# Nanobody mutations against a phage tail protein

The target is a phage tail protein from the Pseudomonas syringae group.

Target sequence: MTNEIVKTETLPSIVELQYEVALQAPDVRAALFDCEGAQARRDSISRKLCSGSTAVTVRDLERWEKALSDAKKVLMQISPILERHPICASVVAHS

Starting nanobody, numbered sequentially like the target: QVQLQESGGGLVQAGGSLRLSCKASGITFSKLILTWYRQAPGKERELVALILSRGFSDTVDSVKGRFTISRDNVQNTVYLEMNNLKPEDTAVYYCNAEDVRLDRDYWGQGTQVTVSS

Predicted starting complex, target first:
Amino acid sequence: MTNEIVKTETLPSIVELQYEVALQAPDVRAALFDCEGAQARRDSISRKLCSGSTAVTVRDLERWEKALSDAKKVLMQISPILERHPICASVVAHS
Amino acid sequence: QVQLQESGGGLVQAGGSLRLSCKASGITFSKLILTWYRQAPGKERELVALILSRGFSDTVDSVKGRFTISRDNVQNTVYLEMNNLKPEDTAVYYCNAEDVRLDRDYWGQGTQVTVSS
């Protein structure tokens, strides 16, 4: 998986520079915080449902999933180059 | 030292309206996800409404069409406008702010809403 190696001092491509500039824009950072926060809430509710809690419902999970989906859509409207950001990829965890 | 303070609760007759406020200090509200919860006696705390920093908002089915969440980032305040109130809306209402970077939730002390029939 990975290897992110290094490269050191080669000049970045224009696409790489555009990506790094996008990450620093204030509206992109706010949209990323929404994505990260909605994901954390969805994951917390998913864990509570799996443990049998009655304080949350499947409808609560669906609402936070909708919130996350809308946050990702806003991020892509603001800066499509961020589609490769980890928050836009899905990773299925397994036990 | 983040502090959230709810206000605006009270006693109201069924069919009436209230507007709850939650004002924050010690944290930049404009980048936070904000949520209202409520807890009726003998029940677990339940979600009522959420709002993201970029303006997406939603409410649970039992209050959809009657409650509206909004935020004012200049006043560092989140609101819950409650219309057509019903006795089953009686509860203590809490505001919550999530700071993902610190993996923390912050809670207010709550404001009581009592709806009489």
């Amino acid at each position: 998986m990975t290897n992110e190696i290094v490269k050191t001092e080669t000049l970045p491509s224009i696409v790489e520079l555009q990506y790094e500039v996008a990450l620093q824009a204030p509206d992109v950072r706010a949209a990323l915080f929404d994505c990260e926060g909605a994901q954390a809430r969805r994951d917390s509710i998913s864990r509570k449902l799996c443990s049998g809690s009655t304080a949350v419902t499947v409808r609560d999970l669906e609402r936070w999933e909708k919130a996350l989906s809308d946050a990702k859509k806003v991020l892509m409207q603001i800066s499509p180059i961020l589609e490769r950001h980890p928050i836009c990829a899905s990773v299925v965890a397994h036990s | 030292q983040v502090q959230l303070q709810e206000s605006g609760g009270g006693l109201v007759q069924a069919g009436g309206s209230l507007r709850l406020s939650c004002k924050a200090s010690g944290i930049t509200f404009s980048k936070l996800i904000l949520t209202w919860y409520r807890q009726a006696p003998g029940k677990e705390r339940e979600l009522v409404a959420l709002i993201l920093s970029r303006g997406f908002s939603d409410t649970v089915d039992s209050v959809k069409g009657r409650f509206t969440i909004s935020r004012d980032n200049v006043q560092n305040t989140v609101y819950l406008e409650m219309n057509n109130l019903k006795p089953e809306d009686t509860a203590v209402y809490y505001c919550n702010a999530e700071d993902v970077r610190l993996d923390r939730d912050y809670w207010g002390q709550g404001t009581q809403v009592t709806v009489s029939s």

All structures and binding outcomes here are computed predictions, not measurements.

## Step 1: R101S

Problem: What would you expect from applying R101S, in CDR3, to the binder?

Solution: Expect stronger binding, probably. Neither arginine nor serine holds a steady target contact here, so any benefit seems indirect. Elsewhere, binder L47 trades target D60 for R63 and W64, and binder L50 replaces L52 against target A67. This variant becomes the running best.

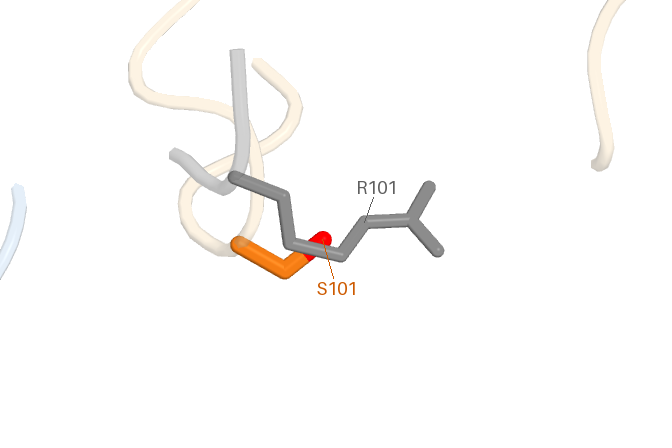
Binder mutation R101S, old side chain gray and new orange, with no target residue near enough to appear in blue. Each close-up shows one of several predicted models, with close polar atoms joined by dashes; the text counts only contacts that most of the models share.

## Step 2: F56Y

Problem: Is the CDR2 variant F56Y predicted to bind better or worse than the running best?

Solution: Worse; predicted binding drops. Binder F56 lies against target D34, D70, A71 and V74, with a backbone hydrogen bond to D34. Tyrosine, in a shifted pose, meets K66, A67 and D70 instead. Its hydroxyl may suit the greasy A71 and V74 patch poorly. The running best stays.

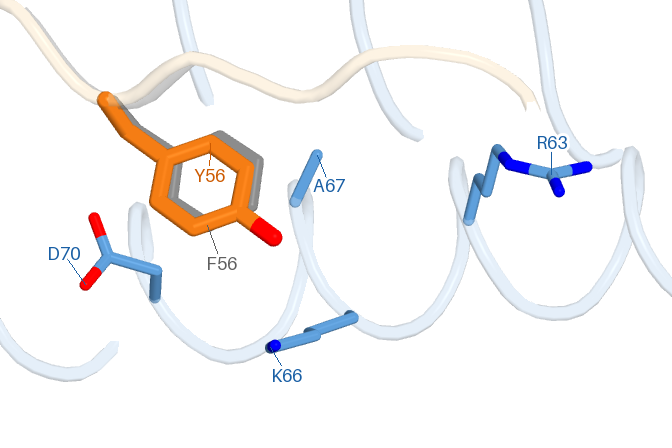
F56Y with target R63, K66, A67 and D70.

## Step 3: R54W+F56L+D103E

Problem: Evaluate the effect on affinity of R54W+F56L+D103E, spanning CDR2 and CDR3.

Solution: Predicted affinity decreases sharply. Tryptophan reaches target D27, V74 and I78 but gives up arginine's packing against F33 and D34. Leucine retains only D70 of phenylalanine's partners, and glutamate loses aspartate's links to target S44 and R47. Any of these could contribute, and none is kept.

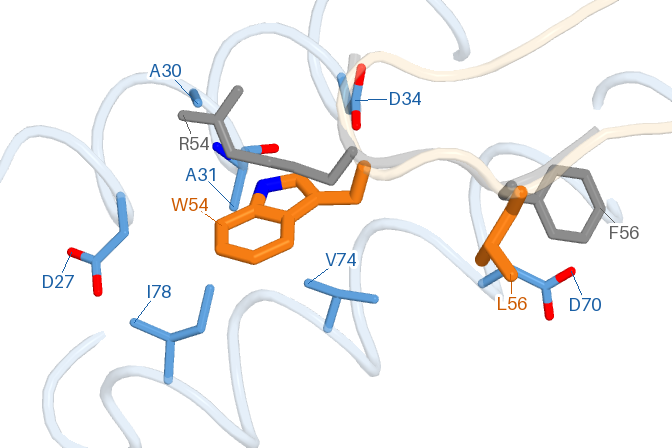
R54W and F56L with target D27, A30, A31, D34, D70, V74 and I78.

## Step 4: K31R+S53I+R54K

Problem: Would swapping the running best for K31R+S53I+R54K, in CDR1 and CDR2, improve our hit?

Solution: Yes, a predicted improvement, though unchanged contacts leave it unexplained. Binder position 31 has no steady partner, 53 still touches target F33, and 54 still covers A30, F33 and D34. Both keep backbone hydrogen bonds to D34. Isoleucine may offer F33 more nonpolar surface, but no single mutation can be credited. All three carry forward.

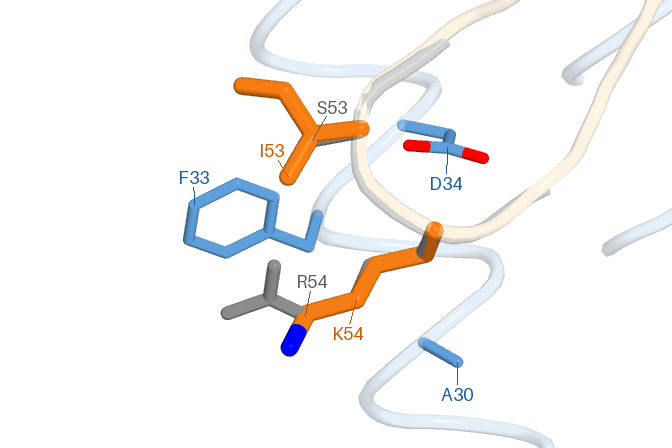
R54K and S53I with target A30, F33 and D34.

## Step 5: L50S

Problem: What would you expect from L50S in CDR2?

Solution: Expect much weaker binding. Binder L50 rests against target W64 and A67, whereas the serine variant cannot be placed reliably. A small polar side chain probably leaves this hydrophobic patch uncovered. Leucine stays.

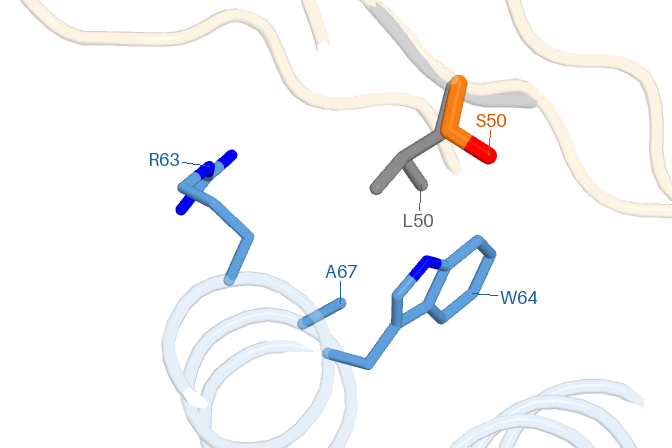
L50S, laid onto the earlier pose, with target R63, W64 and A67.

## Step 6: I53D

Problem: Before ordering the CDR2 variant I53D, should we expect better or worse binding?

Solution: Worse; predicted binding drops. Aspartate keeps isoleucine's contact with target F33 and its backbone bond to D34, but a negative charge beside an aromatic ring and another acid is plausibly costly. Binder E46 also loses its salt bridge to target R59. Isoleucine stays.

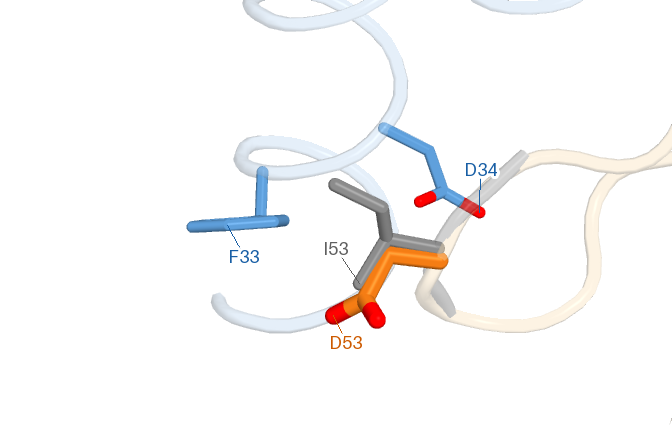
I53D with target F33 and D34.

## Step 7: F56Y+L102I

Problem: Evaluate the effect on affinity of F56Y+L102I, in CDR2 and CDR3.

Solution: There is no discernible effect on predicted affinity. The pose shifts, and tyrosine leaves target D34, A71 and V74 for K66 and A67, staying against D70. A new hydrogen bond to K66 may offset the losses. Binder position 102 has no steady contact either way. Neither mutation is kept.

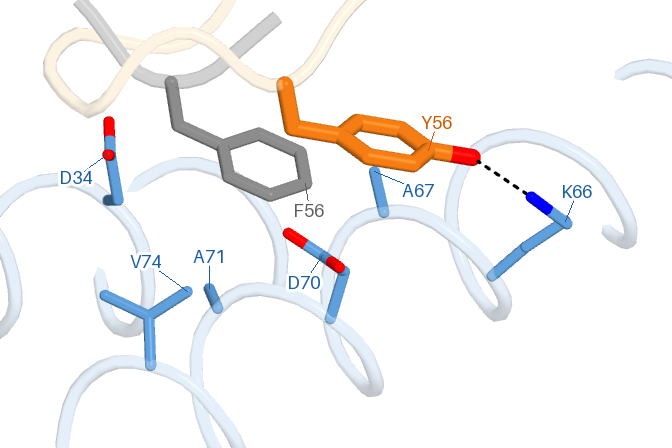
F56Y with target D34, K66, A67, D70, A71 and V74.

## Step 8: F56Y+D103G

Problem: Would replacing the running best with F56Y+D103G, in CDR2 and CDR3, improve our hit?

Solution: Yes, the model predicts an improvement. Tyrosine again settles against target K66, A67 and D70, while glycine gives up aspartate's hydrogen bond to target S44 and salt bridge to R47. In the shifted pose, binder I33, E44 and L47 gain target D34, A55 and D60, respectively. Releasing CDR3 may accommodate the pose tyrosine prefers, though the two effects are not separated here. Both carry forward.

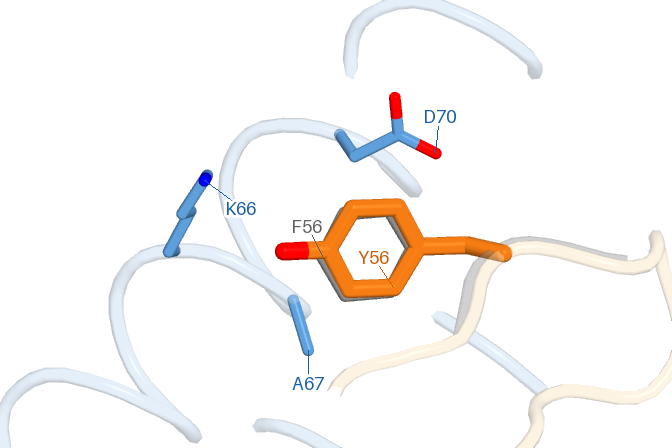
F56Y with target K66, A67 and D70.

## Step 9: I53S+Y56F+V100I

Problem: What would you expect from I53S+Y56F+V100I, in CDR2 and CDR3?

Solution: Expect weaker binding, likely. Serine adds a hydrogen bond to target D34 but loses isoleucine's packing against A30, F33 and D34. Phenylalanine keeps tyrosine's partners, and binder I100 only grazes target E36 and A40, where valine sat against E36. Poorer packing is a plausible cause, with the blame unassigned. The running best stays.

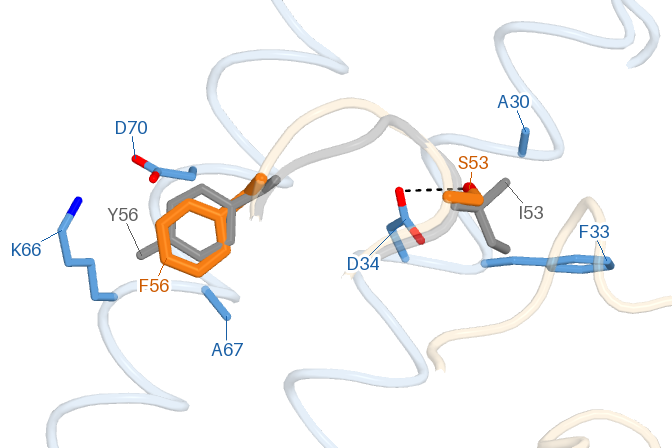
Y56F and I53S with target A30, F33, D34, K66, A67 and D70.

## Step 10: L52I+E98K+S101H

Problem: Is L52I+E98K+S101H, in CDR2 and CDR3, predicted to bind better or worse than the running best?

Solution: Far worse in prediction, with no trustworthy pose. In the running best, binder L52 touches target D34 and A67, binder S101 touches target F33, and binder E98 forms a salt bridge with target R41. Putting lysine opposite that arginine is a natural suspect, but it is not tested alone. All three are dropped.

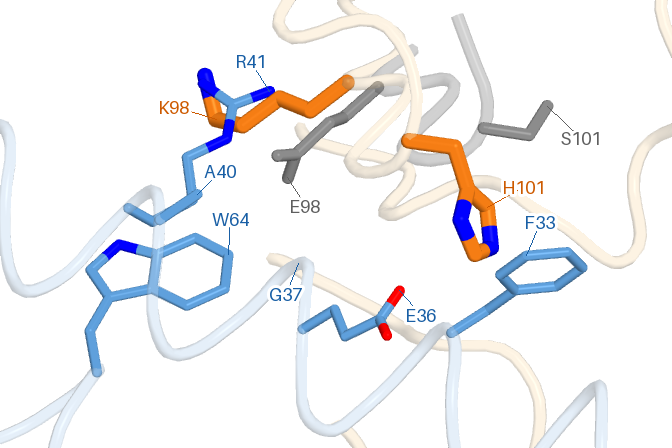
E98K and S101H, laid onto the earlier pose, with target F33, E36, G37, A40, R41 and W64.

## Step 11: T59R

Problem: Evaluate the effect on affinity of T59R in the binder's CDR2.

Solution: Predicted affinity is about the same. Threonine's backbone hydrogen bonds to target R63, which arginine merely brushes, suggesting that this bond contributes little. Threonine stays.

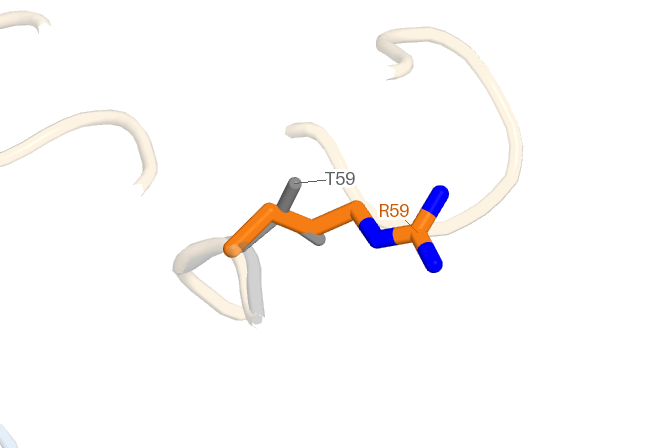
T59R, with no target residue close enough to be drawn.

## Step 12: L52H

Problem: Would swapping the running best for the CDR2 variant L52H improve our hit?

Solution: No, it is a large predicted setback. Binder L52 fits against target D34 and A67, while histidine yields no dependable complex. Its polar ring probably suits this space less well than a nonpolar side chain. Leucine stays.

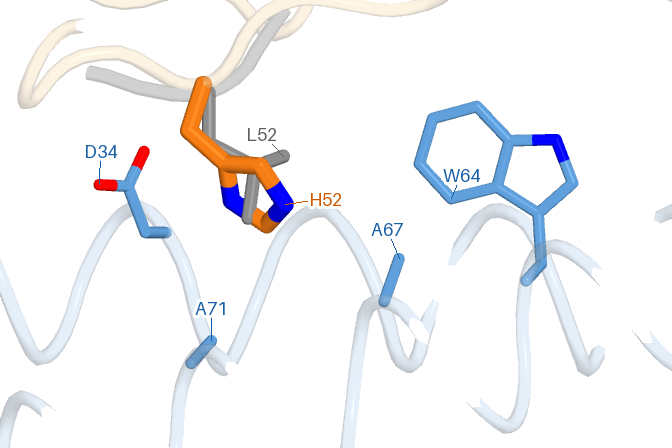
L52H with target D34, W64, A67 and A71.

## Step 13: I53L+N96H

Problem: What would you expect from I53L+N96H, in CDR2 and CDR3?

Solution: Expect much weaker binding. Leucine keeps target A30 and the backbone bond to D34, but loses isoleucine's packing against F33 and D34. Histidine scarcely reaches target R41, to which asparagine hydrogen bonds. Side-chain shape may matter at either position, and neither mutation is kept.

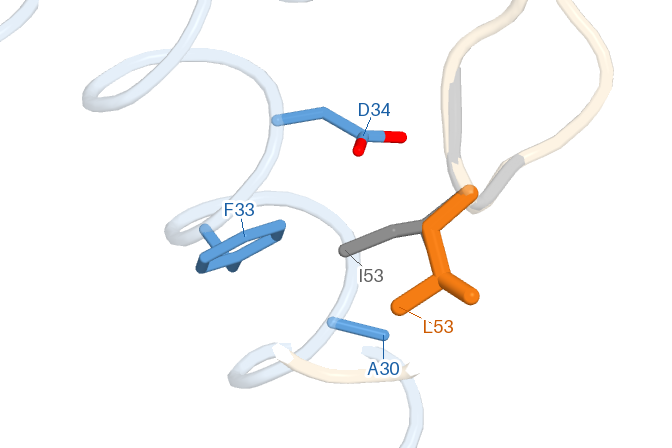
I53L with target A30, F33 and D34.

## Step 14: D58Y

Problem: Before ordering the CDR2 variant D58Y, should we expect better or worse binding?

Solution: Far worse; predicted binding drops and the pose becomes uncertain. Binder D58 only skims target R63 and K66, so its contacts hardly explain this. A bulky ring may crowd the interface, or the acid may complement those positive charges at a distance. Aspartate stays.

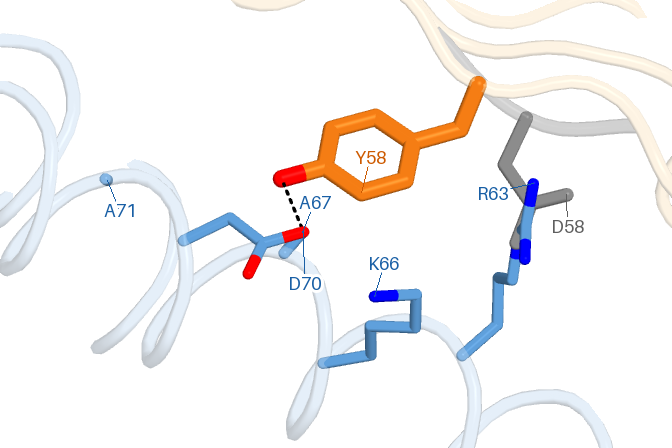
D58Y with target R63, K66, A67, D70 and A71.

## Step 15: I33K+Y56V+T59D

Problem: Evaluate the effect on affinity of I33K+Y56V+T59D, in CDR1 and CDR2.

Solution: Predicted affinity decreases sharply, and no convincing pose emerges. Lysine puts a charge where binder I33 nestles against target D34, G37 and W64. Valine removes the ring covering target K66, A67 and D70, and aspartate replaces the threonine beside R63. The first two look costly, but neither is isolated. The running best stays.

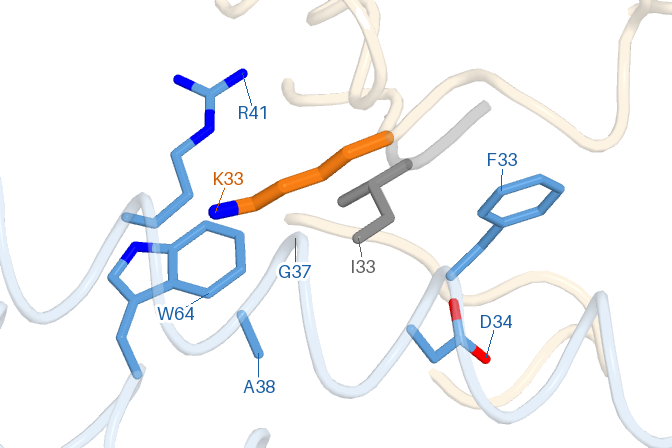
I33K, laid onto the earlier pose, with target F33, D34, G37, A38, R41 and W64.

## Step 16: Y56F

Problem: Would exchanging the running best for the CDR2 variant Y56F improve our hit?

Solution: No, it is a predicted setback. The pose shifts as phenylalanine leaves target K66 and A67 and returns to D34, A71 and V74. Binder I33, E44 and L47 lose the contacts gained in step 8. Tyrosine is thus favored here, though disfavored in step 2, so the better ring appears to depend on the rest of the binder. Tyrosine stays.

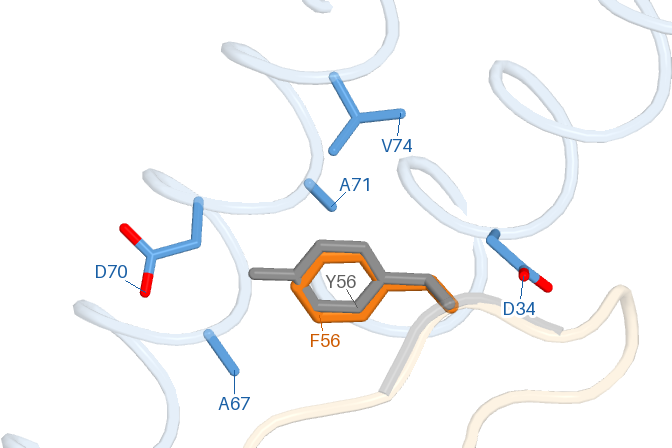
Y56F with target D34, A67, D70, A71 and V74.

## Step 17: L50I+L52F+D58N

Problem: What would you expect from L50I+L52F+D58N, all in CDR2?

Solution: Expect weaker binding, likely. Isoleucine still meets target W64, phenylalanine still meets D34 and A67, and asparagine gains a hydrogen bond to D70. However, binder E44, L47 and Y56 lose target A55, D60 and K66, respectively. The new shapes may disturb the surrounding fit. None is kept.

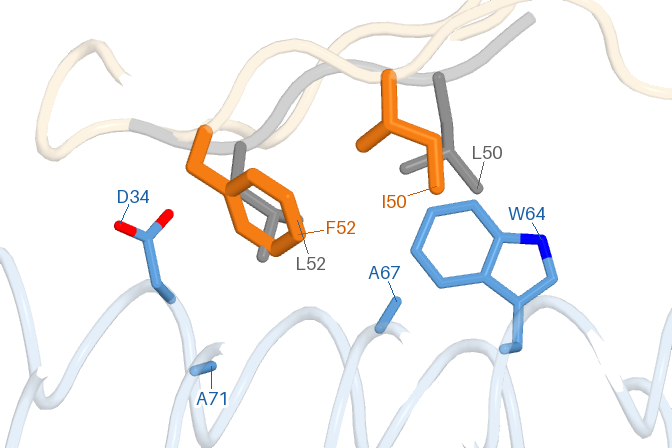
L52F and L50I with target D34, W64, A67 and A71.

## Step 18: L52N+Y56V+D105L

Problem: Is L52N+Y56V+D105L, in CDR2 and CDR3, predicted to bind better or worse than the running best?

Solution: Far worse in prediction, and the pose is different. Asparagine leaves target D34 and A67 for target L49 and C50, valine has no steady partner, and leucine forfeits binder D105's salt bridge to target R41. Removing several anchors together probably undoes the original fit. The running best stays.

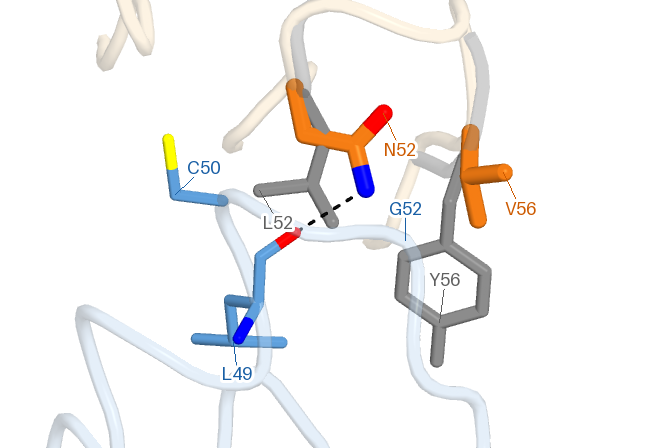
L52N and Y56V with target L49, C50 and G52.

## The resulting design

The overall best comes from step 8. It carries K31R+S53I+R54K+F56Y+R101S+D103G and is predicted to bind far better than the start, with a confidently modelled interface.

Final sequence: QVQLQESGGGLVQAGGSLRLSCKASGITFSRLILTWYRQAPGKERELVALILIKGYSDTVDSVKGRFTISRDNVQNTVYLEMNNLKPEDTAVYYCNAEDVSLGRDYWGQGTQVTVSS

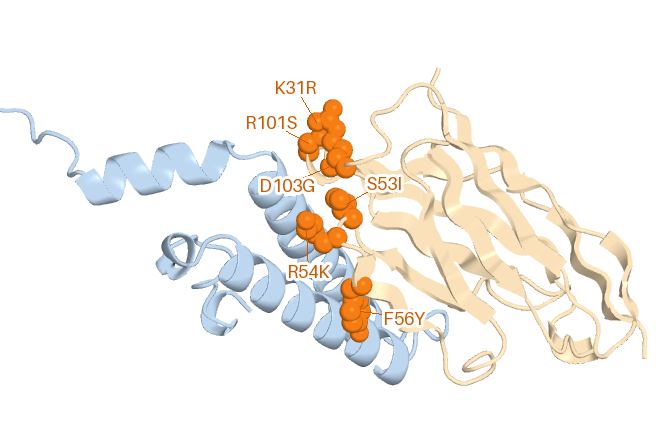
The final complex, target pale blue and binder pale orange, with side chains that differ from the start as orange spheres.

## What this target wants

The predictions favor nonpolar side chains on the target's helical face: binder I33 and L50 against target W64, binder L52 against target D34 and A67, and binder I53 against target A30 and F33. The backbones of binder I53 and K54 hydrogen bond to target D34, and that lysine also pairs with target D27. Binder position 56 appears to want an aromatic ring, with tyrosine across target K66, A67 and D70 preferred in the final, G103-containing design.

Polar partners surround this core. Binder N96, E98 and D105 engage target R41, and binder D61 pairs with target R59 and R63, although none of these is tested alone.

The predictions argue against serine at binder position 50, histidine at 52, aspartate at 53 and tyrosine at 58. On the weaker evidence of combined mutations, they also discourage a charge at 33, a smaller aliphatic residue at 56, and disturbing the binder residues around target R41.